# Editing a minibinder against a DUF1845 protein

The binder covers a mixed surface on a DUF1845 domain-containing protein from Burkholderiaceae. Helices there present both charged and hydrophobic side chains, and an adjoining loop offers backbone groups for hydrogen bonding. All structures and binding outcomes described here are computed, and none has been measured.

Target sequence: MSGFETEKPEAADPERLIAPSPAAQTGAGGLRPIKRLTSDDRLARIHPETLAKTELLYYSDFARTFVRSDYNFCAAKMTVARGGKLLALEAEFHTAETFFRKALVWANKLHGRSTGLEPERVTLEIKHPMSGRLVRLLTIYDQLFRKTMEALVGRSVMAHDRKSALDAAAARIKQIPILCMPDNDRYTPEGVLLPDHDDTH

Starting binder, 78 residues: SEDEEADAKVAKALKSGKKYSLEEFKDLAFFAGSDHKLAEVAAEASEQLSEDDLSELLKFVQKLMFAQTKEERKALRQ

This is the structural model for those sequences.
Amino acid sequence: MSGFETEKPEAADPERLIAPSPAAQTGAGGLRPIKRLTSDDRLARIHPETLAKTELLYYSDFARTFVRSDYNFCAAKMTVARGGKLLALEAEFHTAETFFRKALVWANKLHGRSTGLEPERVTLEIKHPMSGRLVRLLTIYDQLFRKTMEALVGRSVMAHDRKSALDAAAARIKQIPILCMPDNDRYTPEGVLLPDHDDTH
Amino acid sequence: SEDEEADAKVAKALKSGKKYSLEEFKDLAFFAGSDHKLAEVAAEASEQLSEDDLSELLKFVQKLMFAQTKEERKALRQ
Repeated sequence: MSGFETEKPEAADPERLIAPSPAAQTGAGGLRPIKRLTSDDRLARIHPETLAKTELLYYSDFARTFVRSDYNFCAAKMTVARGGKLLALEAEFHTAETFFRKALVWANKLHGRSTGLEPERVTLEIKHPMSGRLVRLLTIYDQLFRKTMEALVGRSVMAHDRKSALDAAAARIKQIPILCMPDNDRYTPEGVLLPDHDDTH
Repeated sequence: SEDEEADAKVAKALKSGKKYSLEEFKDLAFFAGSDHKLAEVAAEASEQLSEDDLSELLKFVQKLMFAQTKEERKALRQ
């Protein structure tokens, strides 16, 4: 509990009254943000420079939701990650990238029927090389989504195989925000997350 | 859960052997509780619907997949 300089303000602090919440300010690509299951009030104090802008074309609810809830959070946290936390993130990126390369090989062999689906488009800010890698994972996820949808409609993939592949792909990407949440000192120098009690939530 | 129950009902309807109109496929898609089940509705529709009707259904399915609120979903039904 921080010390309290909290005087209950009402209309006396105009910045407080009109300032959007940090979660609202972290919505990516102009999409309205979704509240994350966990929050980090210190996120508002991370003001990284934008290194580049890139465009994400997406077909899936997964990618859209990730952009609305987690992308900016991850991009900011990566800029302040150090030591073992960076090793943990690198290990997960390596695992995810390896999975996606194999999954694309599998998906590219499927014979699909064109669906006429159109992607939505958002512009994302790259604030760290790892956030560029994250955009690439989302891009490949949506390539898998589209290719497996075409294959399902074309009857060249079973529904359960499609679901299994997409769920595994999503799980790889979802691990990134999980690894971004703990502070740097929660990681050993070797990149192992120290056991923690789950707070109730 | 409600979503799992909805998906089970959709799966049963898709396995029934009945032929469905475009509007009935839209209802099945709207009732579906997950993106995976939406994709299965589209796959069954590809066997039953004309190319034009299938194209319309697929656009509707994609819009359902992108809807994030109940209000957005309801707007798509009209």

The binder's third helix lies along target M149, L152, V153 and R155. Its fourth helix runs past the target loop around T115 and L117 toward target D61, R64 and R68.

## Trial 1: S46->M

Binder S46, in the third helix, hydrogen-bonds to the backbone of target V153 and, through its own backbone, to target R113. Methionine is predicted to impair binding severely, so the start remains the running best. The complex cannot be modelled reliably, but the longer side chain may simply lack room.

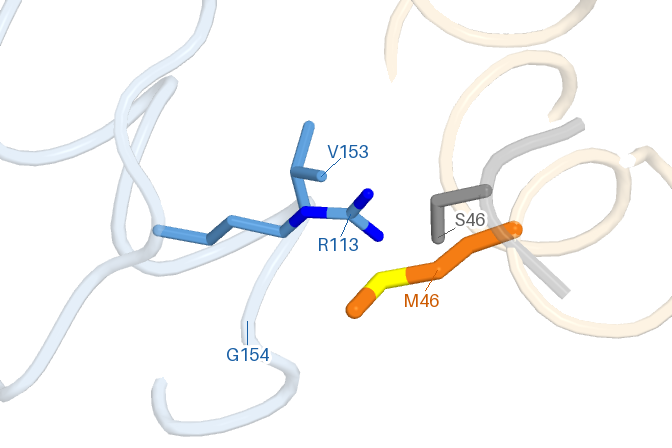
S46->M near target R113, V153 and G154, with the old side chain gray, the new one orange and target residues blue. The close-ups each come from a single predicted structure, whose polar contacts are dashed; only those that persist from model to model count as bonds in the text.

## Trial 2: H36->D and Q68->N

Binder H36, in the third helix, rests against target K163 and hydrogen-bonds to target D167. Binder Q68, in a loop, hydrogen-bonds to target D61 and touches target R68. The pair underperforms in silico and is dropped. No dependable structure emerges. Aspartate might repel target D167, but the effects of the two edits cannot be separated.

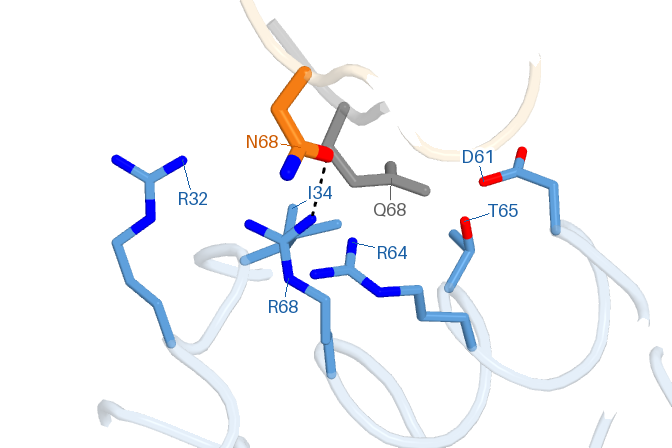
Q68->N near target R32, D61, R64 and R68.

## Trial 3: A43->I

In the third helix, binder A43 sits against target L152. Predicted binding is much weaker with isoleucine, and alanine stays. The variant's placement is uncertain, though a bulky, branched side chain plausibly holds the helix away from the target.

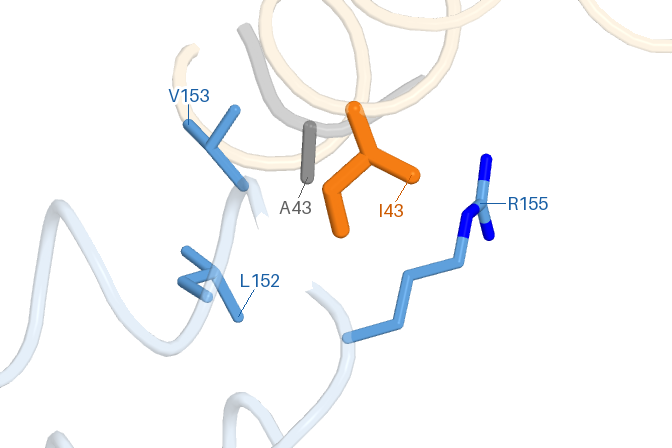
A43->I beside target L152, V153 and R155.

## Trial 4: Q68->D

This edit puts a negative charge where binder Q68 meets target D61 and R68. The result is a far better predicted binder and becomes the running best. Binder D68 forms salt bridges with target R32, R64 and R68. Attraction to this arginine cluster probably outweighs losing the hydrogen bond to target D61.

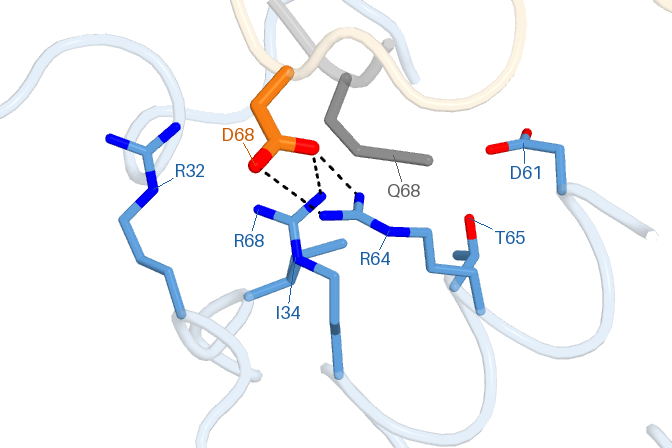
Q68->D among target R32, D61, R64 and R68.

## Trial 5: F66->V

Binder F66, in the fourth helix, contacts target Y58, Y59, S60, R64 and E120. Valine is computed to be highly unfavorable and is not kept. It retains only the packing and backbone hydrogen bond with target R64, and binder D68 loses its salt bridge to target R32. Valine's short reach, or its poor fit to a helix, may be responsible.

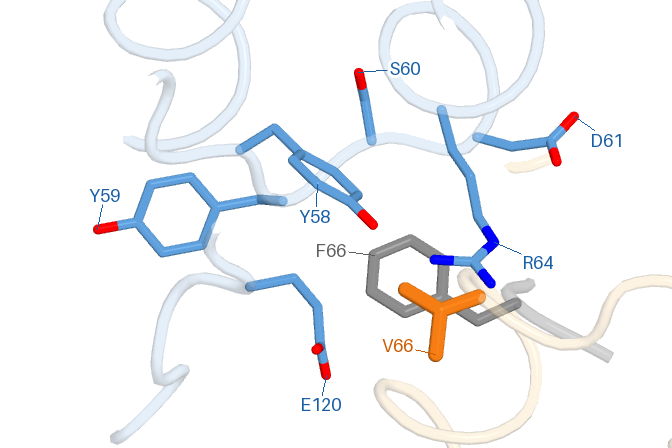
F66->V with target Y58, Y59, S60, R64 and E120.

## Trial 6: D68->S

Binder D68 pairs with target R32, R64 and R68. Serine weakens predicted binding, so aspartate is retained. The serine still hydrogen-bonds to target R64 and R68, which suggests that neutral hydrogen bonds cannot fully replace a complementary charge.

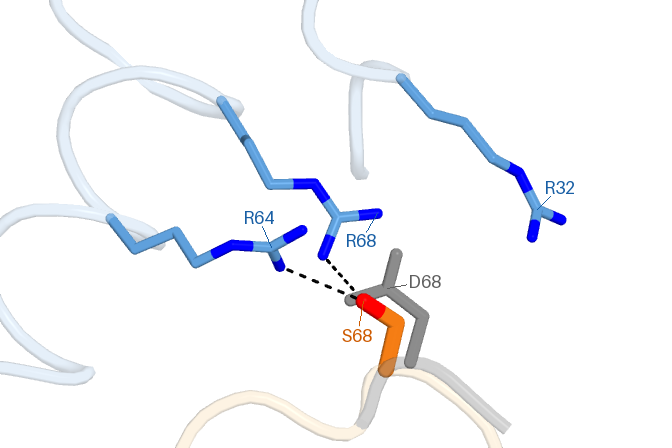
D68->S facing target R32, R64 and R68.

## Trial 7: D3->S

Binder D3 lies in the first helix and has no lasting contact with the target. Predicted binding is essentially unchanged, and the edit is not carried forward. Serine also stays out of the interface. The bridge from binder D68 to target R32 disappears in this model, hinting that it is dispensable.

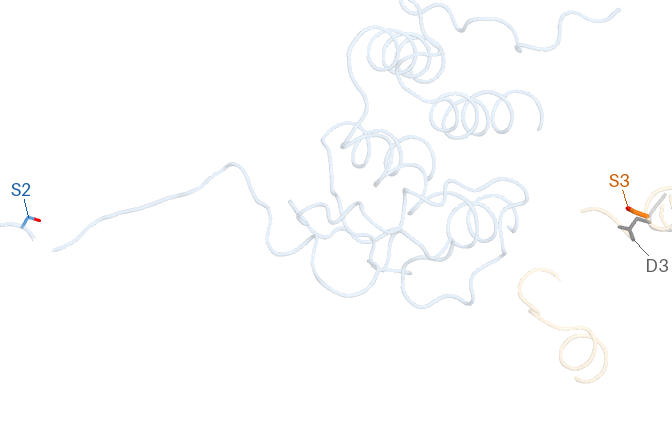
D3->S shown with target S2.

## Trial 8: M65->I

Binder M65, in the fourth helix, leans on target F145. Isoleucine performs about equally in silico, and the running best keeps methionine. The new side chain meets target S60 and D61 instead. Binder F66 loses packing with target S60 and R64, while binder D68 gains packing with target R68 and loses its bridge to target R32. These shifts may roughly cancel.

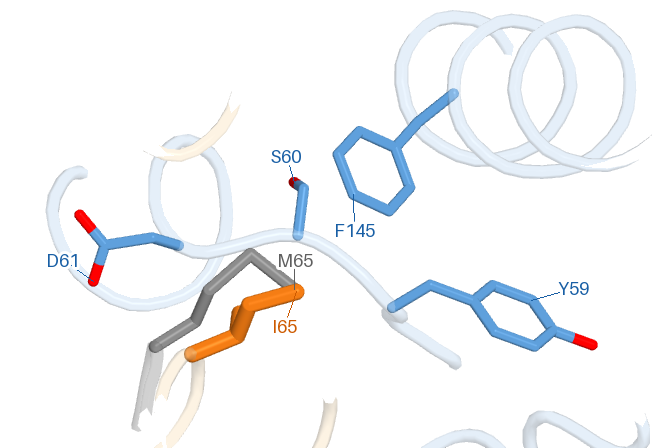
M65->I near target S60, D61 and F145.

## Trial 9: D68->L

A hydrophobic side chain replaces binder D68, the partner of the target's arginine cluster. This is predicted to impair binding greatly and is discarded. Leucine merely touches target R64. It offers neither charge nor side-chain hydrogen bonds, which may explain why it costs more than serine.

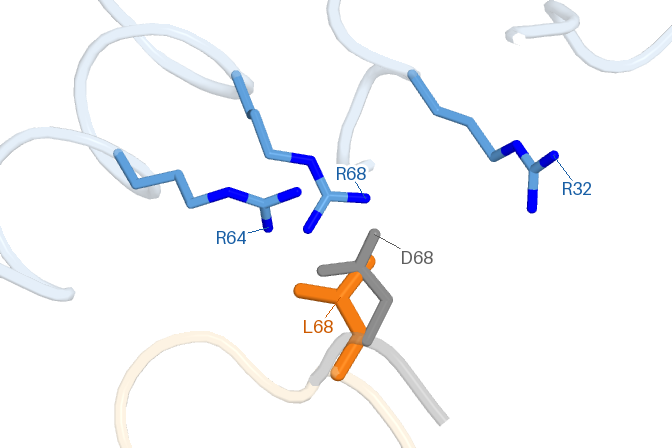
D68->L beside target R32, R64 and R68.

## Trial 10: E47->N and D68->H

Binder E47, in the third helix, forms a salt bridge with target R155, as binder D68 does with the arginine cluster. The double variant is a much poorer predicted binder, and both acids stay. Binder N47 hydrogen-bonds to target R155, and binder H68 to target R64 and R68. Lost charge pairing is the likely cause, although each edit's share is unknown.

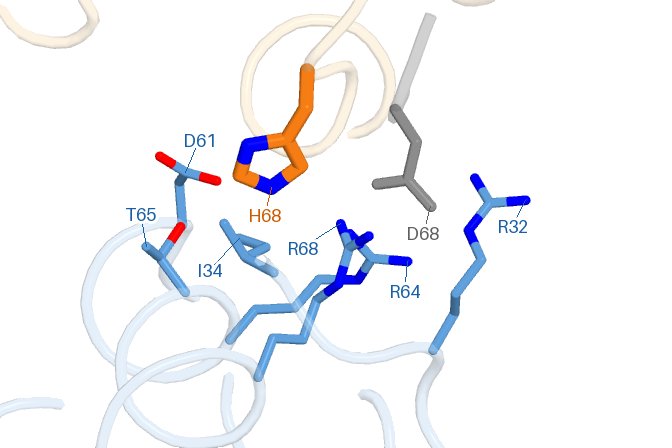
D68->H near target R32, D61, R64 and R68.

## Trial 11: S55->K and L58->T

In the fourth helix, binder S55 grazes target T115, and binder L58 lies against the same residue. Together the edits are predicted to improve binding, and both enter the running best. Binder K55 now meets target G116, and binder T58 meets target G116 and L117. Binder K59 also gains contact with target G116 and E118, and binder E44 bridges to target R155. A closer fit along the target loop may explain the gain, which cannot be assigned to either edit alone.

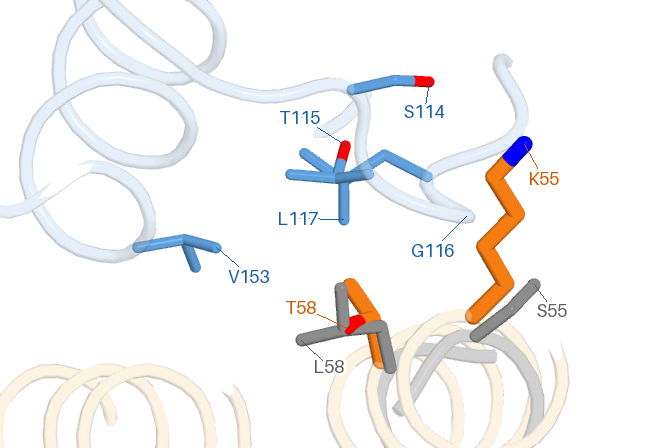
S55->K and L58->T along target S114, T115, G116 and L117.

## Trial 12: S46->N

Binder S46 now nestles against target V153 while keeping its hydrogen bonds to target R113 and V153. Asparagine underperforms by a wide margin in silico and is set aside. It keeps both partners and adds packing against target R113, but binder A43 loses a backbone hydrogen bond to target R155. As with methionine, extra bulk may disturb the seating of the helix.

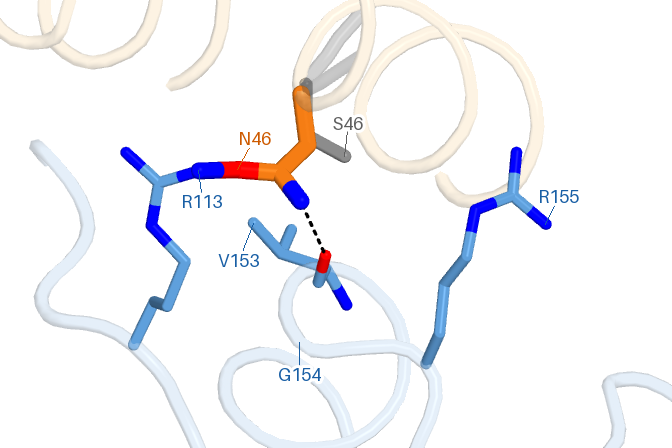
S46->N with target R113, V153, G154 and R155.

## Trial 13: S46->G

This edit removes the side chain with which binder S46 contacts target V153. Predicted binding is stronger, and glycine joins the running best. The backbone hydrogen bond to target R113 survives, binder L54 reaches target V153, and binder K55 adds target S114 and T115. Meanwhile binder A39 leaves target M149, and binder A43 and E44 lose their bonds to target R155. Glycine usually destabilizes helices, but here its small size may let the binder settle closer to the loop.

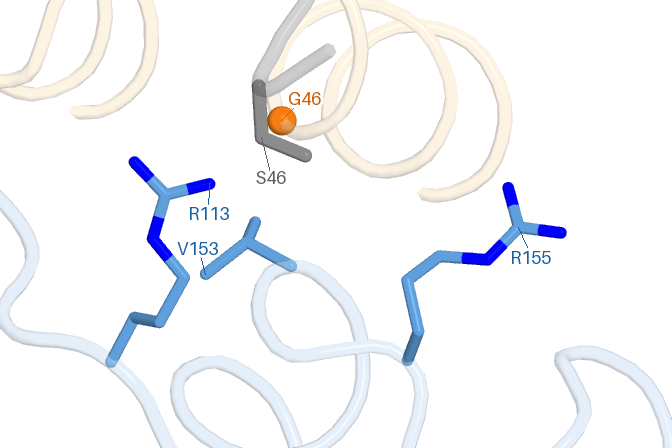
S46->G beside target R113, V153 and R155.

## Trial 14: E47->I and K55->G

Binder E47 pairs with target R155, and binder K55 stretches along target S114, T115 and G116. The combination is computed to be unfavorable, leaving the running best as it is. Binder I47 touches target R155 without a salt bridge, and binder G55 only brushes target G116. Other contacts shift too, with binder A39 regaining target M149 and binder L54 losing target V153. The lost charge, the reduced loop contact or both could be responsible.

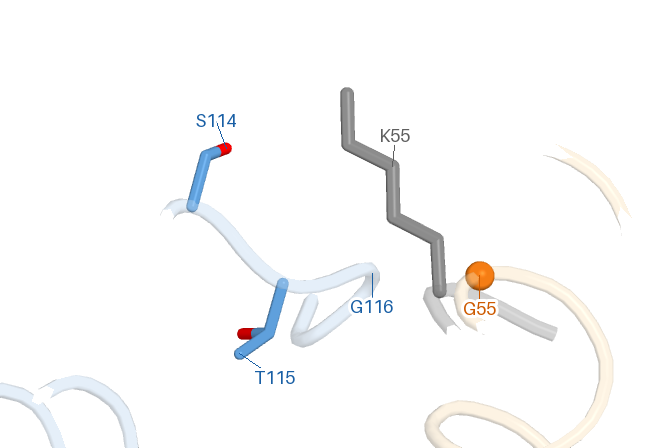
K55->G along target S114, T115 and G116.

## Trial 15: F66->L

Binder F66 now spreads across target Y58, Y59, S60, D61, R64 and E120. Leucine outperforms it in silico and is kept. It touches only target D61 and R64, preserving the backbone hydrogen bond to the latter. Elsewhere, binder L49 and L54 engage target R113, and binder D68 replaces binder D35 as the like charge near target D61. The local contacts do not readily explain the gain. Leucine is longer than valine and better suited to a helix, which may account for their opposite outcomes, though they are tested in different backgrounds.

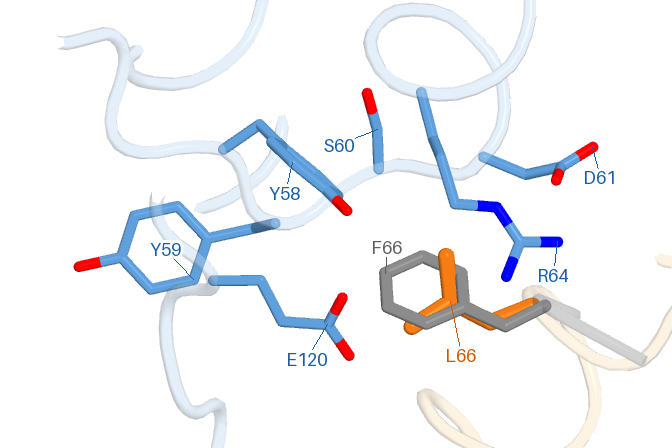
F66->L with target Y58, Y59, S60, D61, R64 and E120.

## The overall best design

The best design carries S46->G, S55->K, L58->T, F66->L and Q68->D. Its predicted binding is far stronger than that of the start, and its interface is modelled with confidence.

Final sequence: SEDEEADAKVAKALKSGKKYSLEEFKDLAFFAGSDHKLAEVAAEAGEQLSEDDLKELTKFVQKLMLADTKEERKALRQ

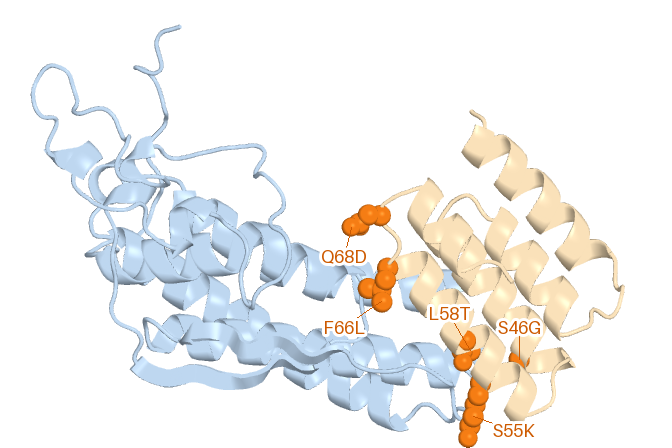
The final complex, with the target pale blue, the binder pale orange and side chains that differ from the start as orange spheres.

## What this target wants from a binder

The predictions favor aspartate at binder position 68, facing target R64 and R68. They also favor small residues where the third helix meets target L152 and V153, with alanine at binder position 43 and glycine at 46. Along the target loop they prefer binder K55 and T58, introduced as a pair. At binder position 66, leucine does best of the residues tried, while 65 accepts methionine or isoleucine.

Binder E47 opposite target R155, and binder H36 against target K163, look worth keeping, although neither is edited alone. Binder L49, L54, K59 and Q62 also hold the target loop in the final model but remain untested.

The predictions argue against bulk at binder positions 43 and 46, valine at 66 and loss of the negative charge at 68. On this surface, matching charge and side-chain size appears to matter more than adding contacts.